# Mutating a minibinder against carboxymuconolactone decarboxylase

The starting design is a helical, 80-residue minibinder that lies across a mostly helical surface of carboxymuconolactone decarboxylase from Mycobacteriaceae. All structures and binding changes here are computed, not measured at the bench.

Target: MRLRPLPADRWDEATQQALSAMHEADTNNALSTLAHHPALAKAFLRFNVHLLTSSTLPARIRELAILRVAHRRQSTYEWSHHVSMAKDEGITDDQIDAVKRGEAADPFDRAVITAVDELEEKSQMSDQTWAALGERLNDQQRMDFIFTVGCYALLAMAFNTFGVELENADQH

Starting binder: MLAEGLLKPPAEILKNSKDKKVKKKAAKALKKFYRYLYDDDDDDGEEALEGLAKYVFKVLGNDEELFQEFLRLANEDDDD

Computed backbone of the complex, before any changes:
């Protein structure tokens, strides 16, 4: 661990006022680590909230993409949190296992996985993959897809470097 | 998603709790979080508020009565 979670009583006043009263926010290791840099944390949270609440990307597709990013980037923190979110969107355990292998039975889900893999490997989708996503996603949705993949690649680099741990790793 | 870890728990309290005081705290926490992200004088915040409201509504199971209770509780006078 290179950067430890900051206890909530050490957060700056604006962050404490906004976040420490929220249920279990002060025990969220990702938030508590970002709280070392309040201006960055605030700017990032605006973007991350947008991707959750205002993105045009369907939530199920968002979660498939995030799981593939988390697996490829070896982010156990992101993987653990997003398995729960994927199940809330109706993604089955078998489908989650297939994501680990880079596979999907549904042809469109397969295009989603391929798109993540191309972005991670080449920093670019091929024309074929862009068009395959375009069969169900418009321009804004494909923009939100790319920015979602990029967001979780950024978070994987940060959380892996800081050594952010799962919130209950030491407790059983 | 970091945003979900902040937004989902208070929304689930609104869905599942029988205690009005606990629900009111959760509703106020969501309102405070929104105001933290968007300065009080930011007119662009209305679209962001709509997005936050849609997310909360979904976590509430698209239950209109629970959603209206959330709105009432969030706007009740702050009792310290």

The binder's Met1, Leu2, Ala3 and Leu6 settle into a largely nonpolar site around target Leu31, Leu45 and Leu52. Its Phe33, Tyr36 and Leu37 cover an adjoining patch that includes target Ala18, Met22 and Val49, while its Lys8 and Lys58 form salt bridges with target Asp88 and Glu89.

Each mutant is made from, and compared with, the best binder so far, called the reference. Residues belong to the binder unless marked as the target's.

## Phenylalanine in place of Leu2 and Leu52, leucine in place of Tyr55

What do these mutations do to predicted affinity? They reduce it. Phe2 keeps leucine's neighbours and adds target Leu34, Leu55 adds target Val49, and Phe52 makes no lasting contact. Meanwhile, Met1 loses its backbone hydrogen bond to target His82. The ring at position 2 may displace the binder's tip, though no mutation is tested alone.

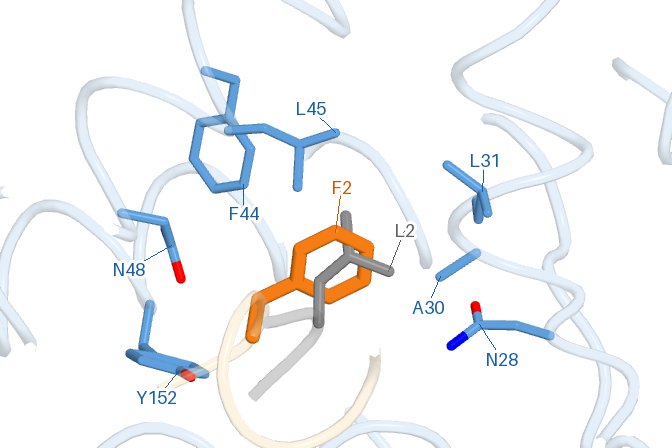
Phenylalanine (orange) in place of Leu2 (gray), with target Leu31, Phe44 and Leu45 in blue. Only one of the repeated predictions is pictured each time, with dashes for its possible hydrogen bonds; the description keeps to bonds found in a majority of the models.

## Tyrosine in place of Met1, glutamate in place of Leu37

Does this pair weaken the modelled interaction? Yes, severely. Met1 lay against target Leu51, His82 and Tyr152, and Leu37 against target Leu45, Arg46 and Val49. The mutant cannot be placed reliably, so crowding at the tip and charge on a greasy patch are only possible explanations.

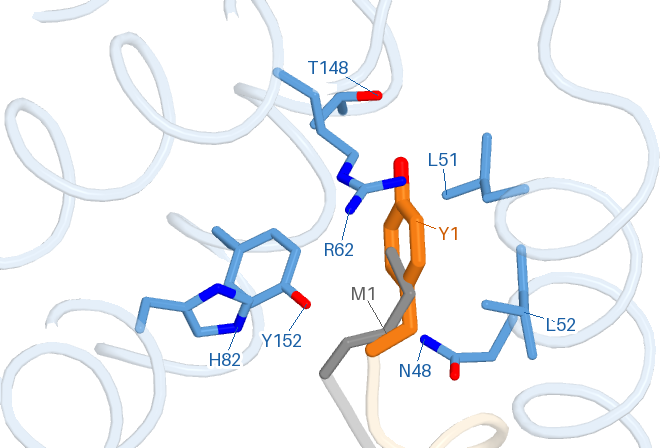
Tyrosine in place of Met1, with target Leu51, His82 and Tyr152.

## Tyrosine in place of Lys32, glutamate in place of Tyr36, asparagine in place of Asp39

Should we expect improved, impaired or maintained binding? Greatly impaired. Glu36 keeps the backbone hydrogen bond to target Lys42 but loses the ring's packing against target Ala18 and Lys42, plausibly the main cost. Tyr32 rests on target Ala18, and position 39 stays out of contact.

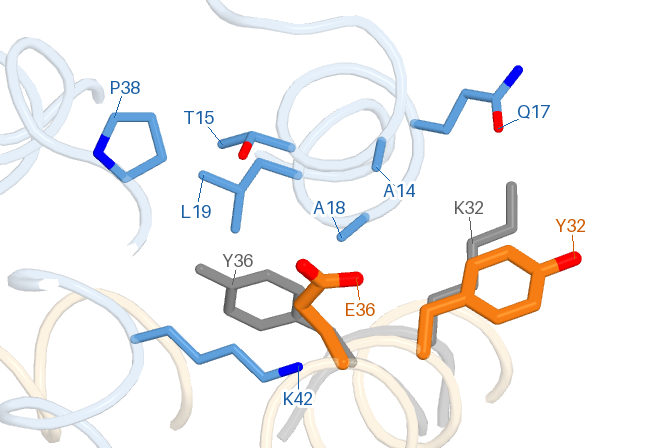
Glutamate in place of Tyr36 and tyrosine in place of Lys32, with target Ala18 and Lys42.

## Tyrosine in place of Glu4, tryptophan in place of Phe33 and Tyr55

How does predicted affinity respond? It falls. Tyr4 removes a like charge near target Asp88, and Trp55 keeps tyrosine's partners. Trp33, however, loses target Val49, and Leu2 loses its backbone hydrogen bond to target Asn48, suggesting that the added bulk shifts the binder.

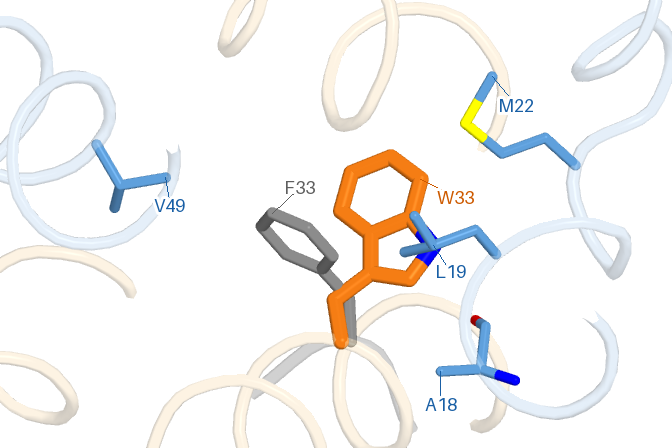
Tryptophan in place of Phe33, with target Leu19, Met22 and Val49.

## Tryptophan in place of Phe33, threonine in place of Gly51

Is the computed interaction weaker with these two? Yes. This time Trp33 keeps target Val49 but loses target Met22, while position 51 still only grazes the surface. Leu2 again loses its hydrogen bond. Tryptophan, shared with the previous mutant, is probably too large here.

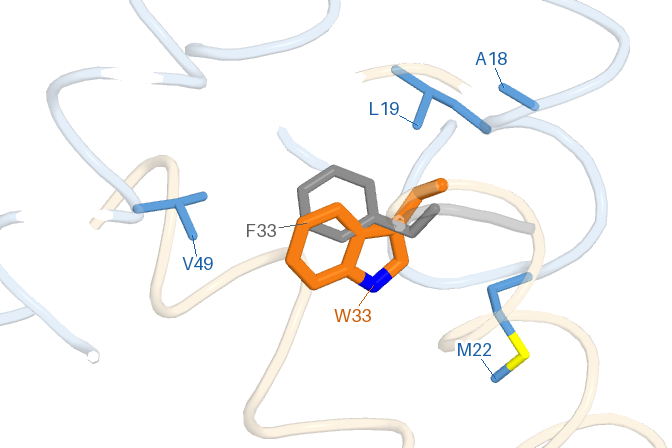
Tryptophan in place of Phe33, with target Ala18, Leu19 and Met22.

## Isoleucine in place of Glu4, tyrosine in place of Lys32, aspartate in place of Phe33

Is binding predicted to improve, suffer or hold? It suffers badly, and no dependable arrangement emerges. Phe33 sat among target Leu19, Met22 and Val49, where aspartate would presumably shed water without finding a polar partner.

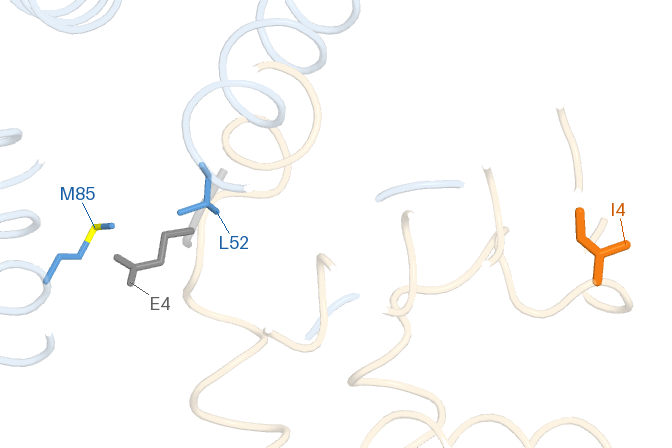
Isoleucine in place of Glu4, laid onto the earlier design's pose, with target Leu52 and Met85.

## Glycine in place of Met1, asparagine in place of Pro10, leucine in place of Phe33

What does this trio do to predicted affinity? It raises it. Gly1 gives up methionine's packing, but its backbone hydrogen-bonds to target Glu78 as well as His82. Where proline only brushed target Met22, Asn10 packs against it and hydrogen-bonds to the backbone of target His23. Leu33 retains only target Met22. The new polar bonds may outweigh the lost packing, but the credit cannot be divided. This mutant becomes the reference.

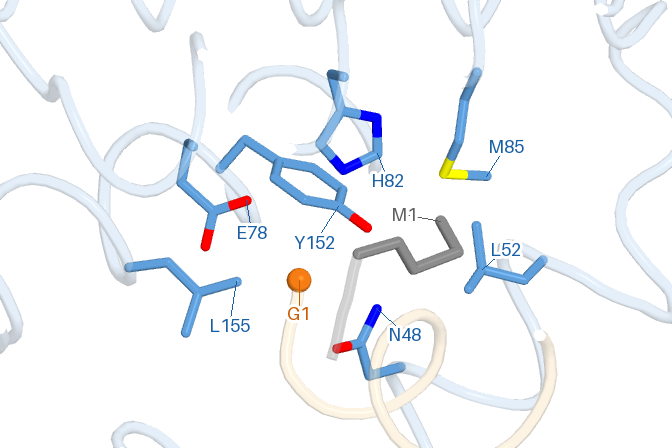
Glycine in place of Met1, with target Glu78 and His82.

## Valine in place of Leu37, asparagine in place of Asp42

Do these mutations loosen the modelled interaction? No, it is essentially unaffected. Val37 holds target Leu45 and Arg46 but no longer reaches target Val49, and Asn42 forfeits a salt bridge to target Arg46. Both losses seem tolerable, perhaps offset by new packing elsewhere. The reference stays.

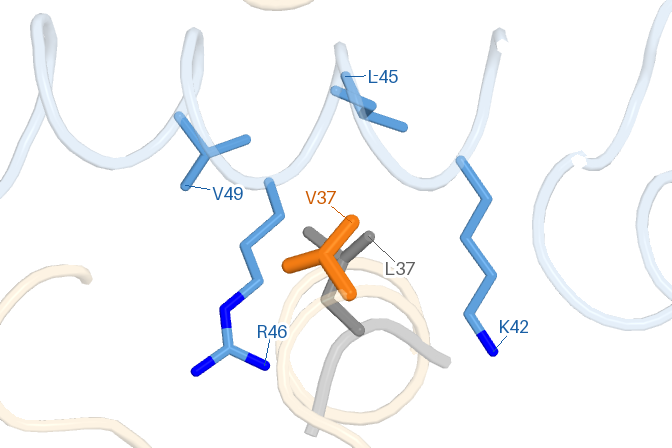
Valine in place of Leu37, with target Leu45, Arg46 and Val49.

## Isoleucine in place of Leu6, alanine in place of Leu33

Would this pair improve, impair or maintain binding? It is predicted to impair it. Ile6 loses target Ala25, while Ala33 still touches target Met22. The backbone hydrogen bonds from Leu2 and Tyr36 disappear, so altered branching or reduced bulk may reseat the helices.

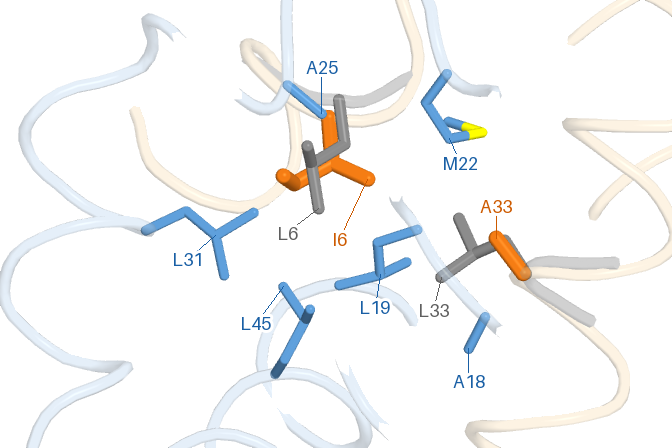
Isoleucine in place of Leu6 and alanine in place of Leu33, with target Met22 and Ala25.

## Threonine in place of Leu2, tyrosine in place of Pro9, histidine in place of Tyr36

What happens to computed affinity? It drops sharply. Small, polar Thr2 abandons the pocket lined by target Leu31, Leu34 and Phe44, and His36 loses target Ala14 and Leu19. A new hydrogen bond from Tyr9 to target His23 apparently cannot repay that nonpolar packing.

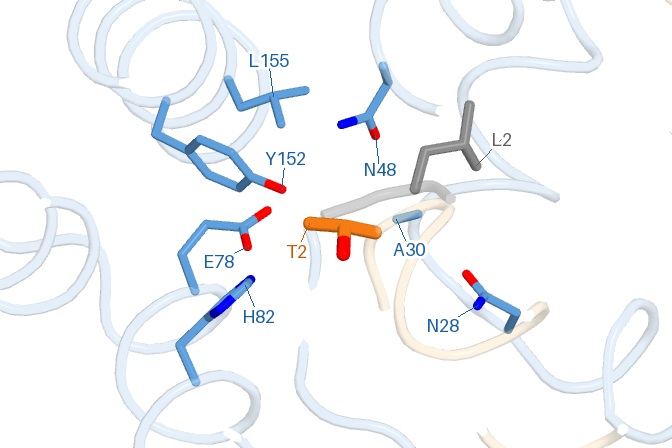
Threonine in place of Leu2, with target Asn28, Asn48 and Leu155.

## Isoleucine in place of Leu2, histidine in place of Tyr34

Does the predicted interaction weaken? No, it tightens. Ile2 keeps leucine's pocket contacts and backbone hydrogen bond to target Asn48, and also reaches target Phe159. Position 34 has no stable contact before or after, so a better pocket fit is the likelier cause, though unproven. Both mutations enter the reference.

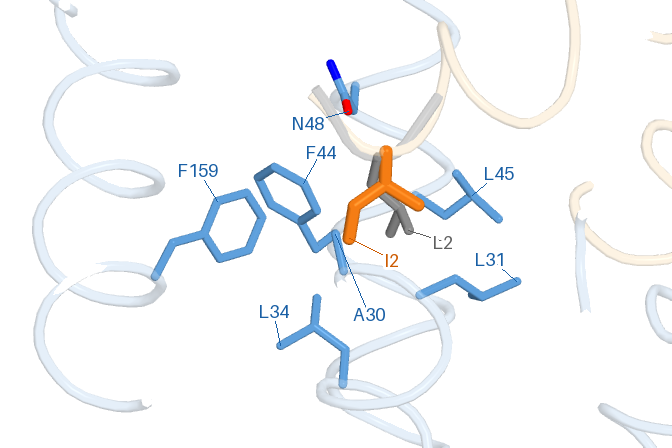
Isoleucine in place of Leu2, with target Leu34, Phe44 and Phe159.

## Serine in place of Asp19, phenylalanine in place of Tyr36, arginine in place of Lys54

Is expected binding better, worse or similar? Similar. Phe36 preserves tyrosine's contacts and adds target Thr15, suggesting that the ring matters more than its hydroxyl. Ser19 is off the interface, and Arg54 only skims target Thr53. The reference is unchanged.

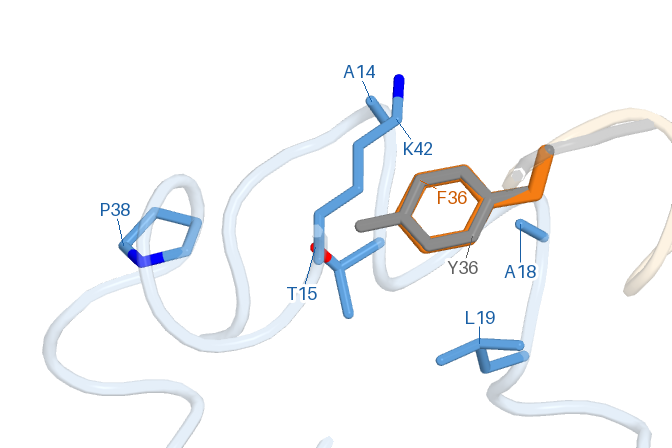
Phenylalanine in place of Tyr36, with target Thr15, Ala18 and Lys42.

## Tryptophan in place of Tyr36, lysine in place of Leu37, aspartate in place of Tyr38

What do these neighbouring mutations do to predicted affinity? They cut it steeply. Trp36 loses target Ala14 and the backbone hydrogen bond to target Lys42. Lys37 loses target Leu45 and puts positive charge beside target Arg46. Asp38 trades packing against that arginine for a salt bridge, seemingly too little compensation.

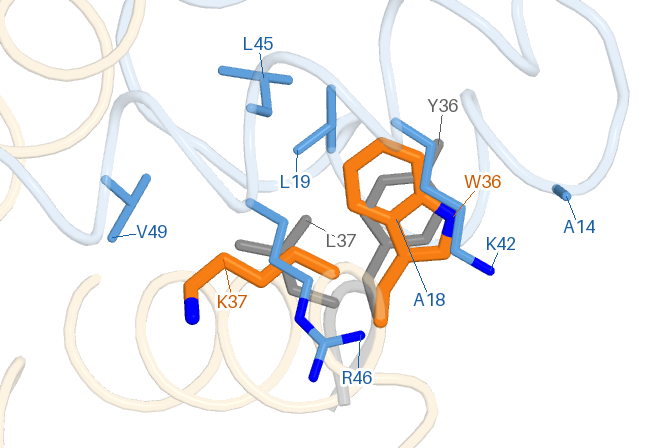
Tryptophan in place of Tyr36 and lysine in place of Leu37, with target Lys42, Leu45 and Arg46.

## Alanine in place of Gly5, isoleucine in place of Leu7, lysine in place of Leu66

Does this set weaken the computed interaction? No, it hardly changes. Ile7 keeps target Leu52 and adds target Val49, a conservative swap on a nonpolar surface. Ala5 scarcely meets target Asn28, and Lys66 is out of contact. None is carried forward.

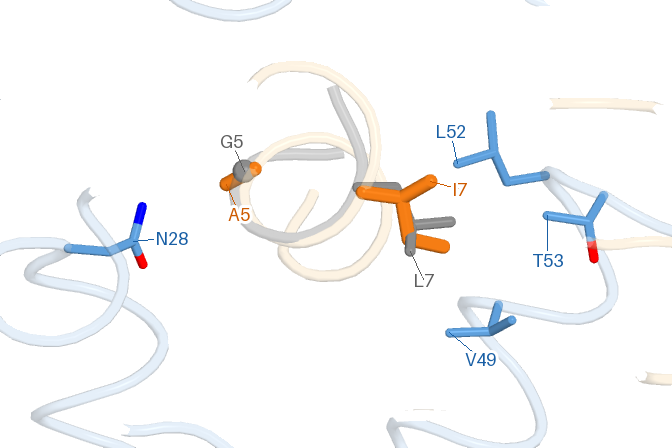
Isoleucine in place of Leu7 and alanine in place of Gly5, with target Asn28, Val49 and Leu52.

## Leucine in place of Gly1 and Ala29, glycine in place of Leu37

Should modelled binding rise, fall or hold? It falls a long way. Leu1 gains packing around target Tyr152, and Leu29 adds target Ala21. But Glu4 loses its hydrogen bond to target Tyr152, and Gly37 has no side chain to cover target Leu45 and Val49. A crowded tip, that bare patch or both could be responsible.

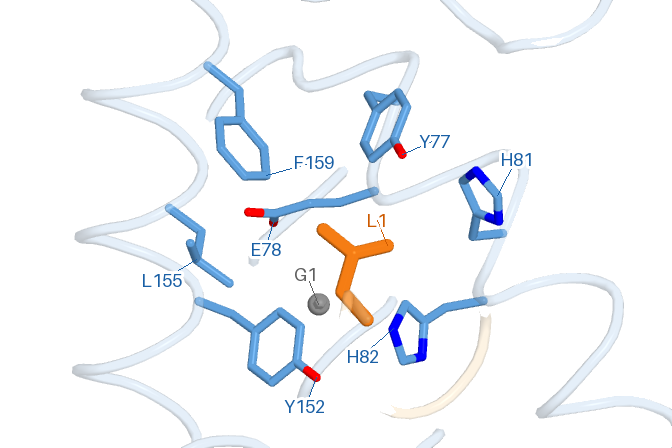
Leucine in place of Gly1, with target Glu78, His82 and Tyr152.

## Histidine in place of Tyr36, aspartate in place of Tyr38

How do these two affect predicted affinity? They reduce it greatly. His36 loses target Leu19, and Asp38 barely reaches target Arg46, against which tyrosine rested. Both positions may need a broad, less polar ring, although their effects are not separated.

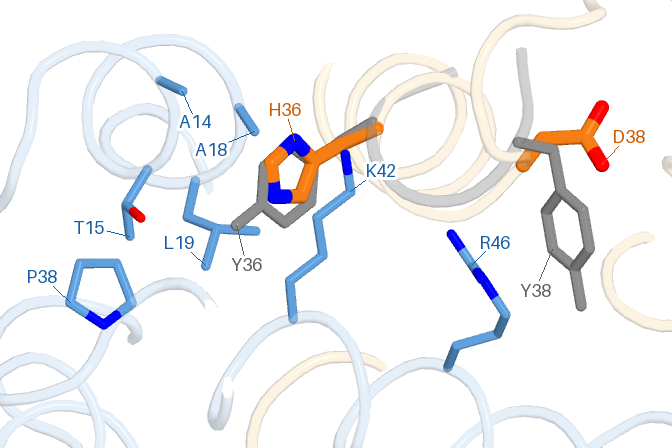
Histidine in place of Tyr36 and aspartate in place of Tyr38, with target Leu19, Lys42 and Arg46.

## Alanine in place of Leu6, leucine in place of Glu47

Is the modelled interaction weakened? Yes, heavily. Leu6 nestled among target Met22, Ala25, Leu31 and Leu45, a site that alanine hardly reaches. Position 47 remains marginal beside target Ser54, so the gap at position 6 is the probable cause.

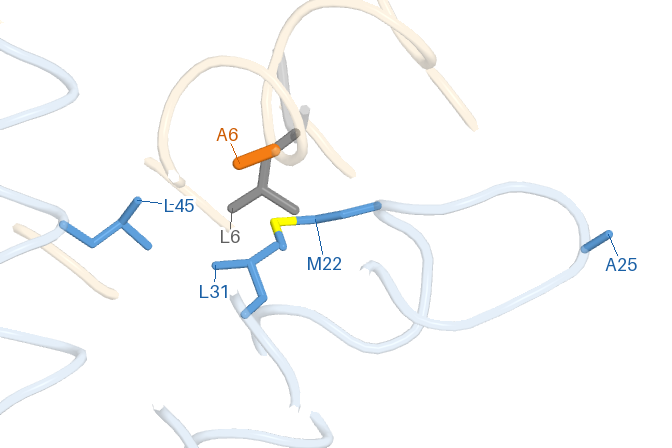
Alanine in place of Leu6, with target Met22, Leu31 and Leu45.

## What this target wants from a binder

The best design carries Gly1, Ile2, Asn10, Leu33 and His34. It is predicted to bind far better than the start, with a confidently modelled interface.

Final binder: GIAEGLLKPNAEILKNSKDKKVKKKAAKALKKLHRYLYDDDDDDGEEALEGLAKYVFKVLGNDEELFQEFLRLANEDDDD

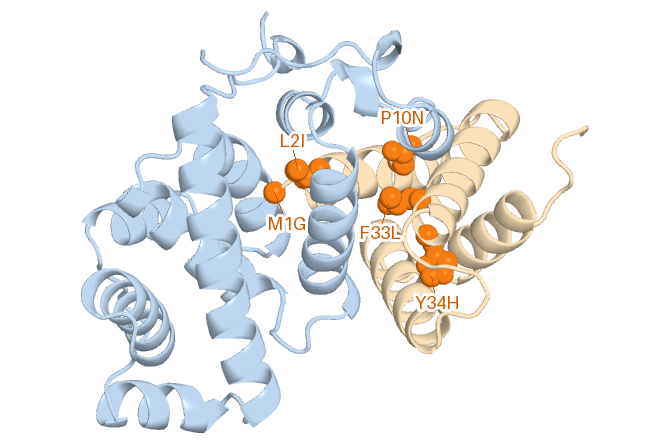
The final complex, with the target pale blue, the binder pale orange and side chains that differ from the start as orange spheres.

Because the mutations came in groups, preferences at single positions are inferences. At the binder's tip and first helix, the predictions favor glycine at 1, bonding through its backbone to target Glu78 and His82; isoleucine at 2, filling the pocket by target Phe44 and Phe159; leucine at 6, against target Met22 and Leu31; and asparagine at 10, bonding to the backbone of target His23.

On the adjoining patch, they favor a medium-sized nonpolar residue such as leucine at 33, tyrosine or phenylalanine at 36, leucine or valine at 37, and tyrosine at 38 against target Arg46.

They disfavor bulk at 1, phenylalanine or threonine at 2, alanine or isoleucine at 6, and tryptophan, alanine or aspartate at 33. They also disfavor glutamate, histidine or tryptophan at 36, charge or glycine at 37, and aspartate at 38. In these models, added salt bridges and hydrogen bonds do not rescue a design that loses its nonpolar fit at 2, 36 or 37.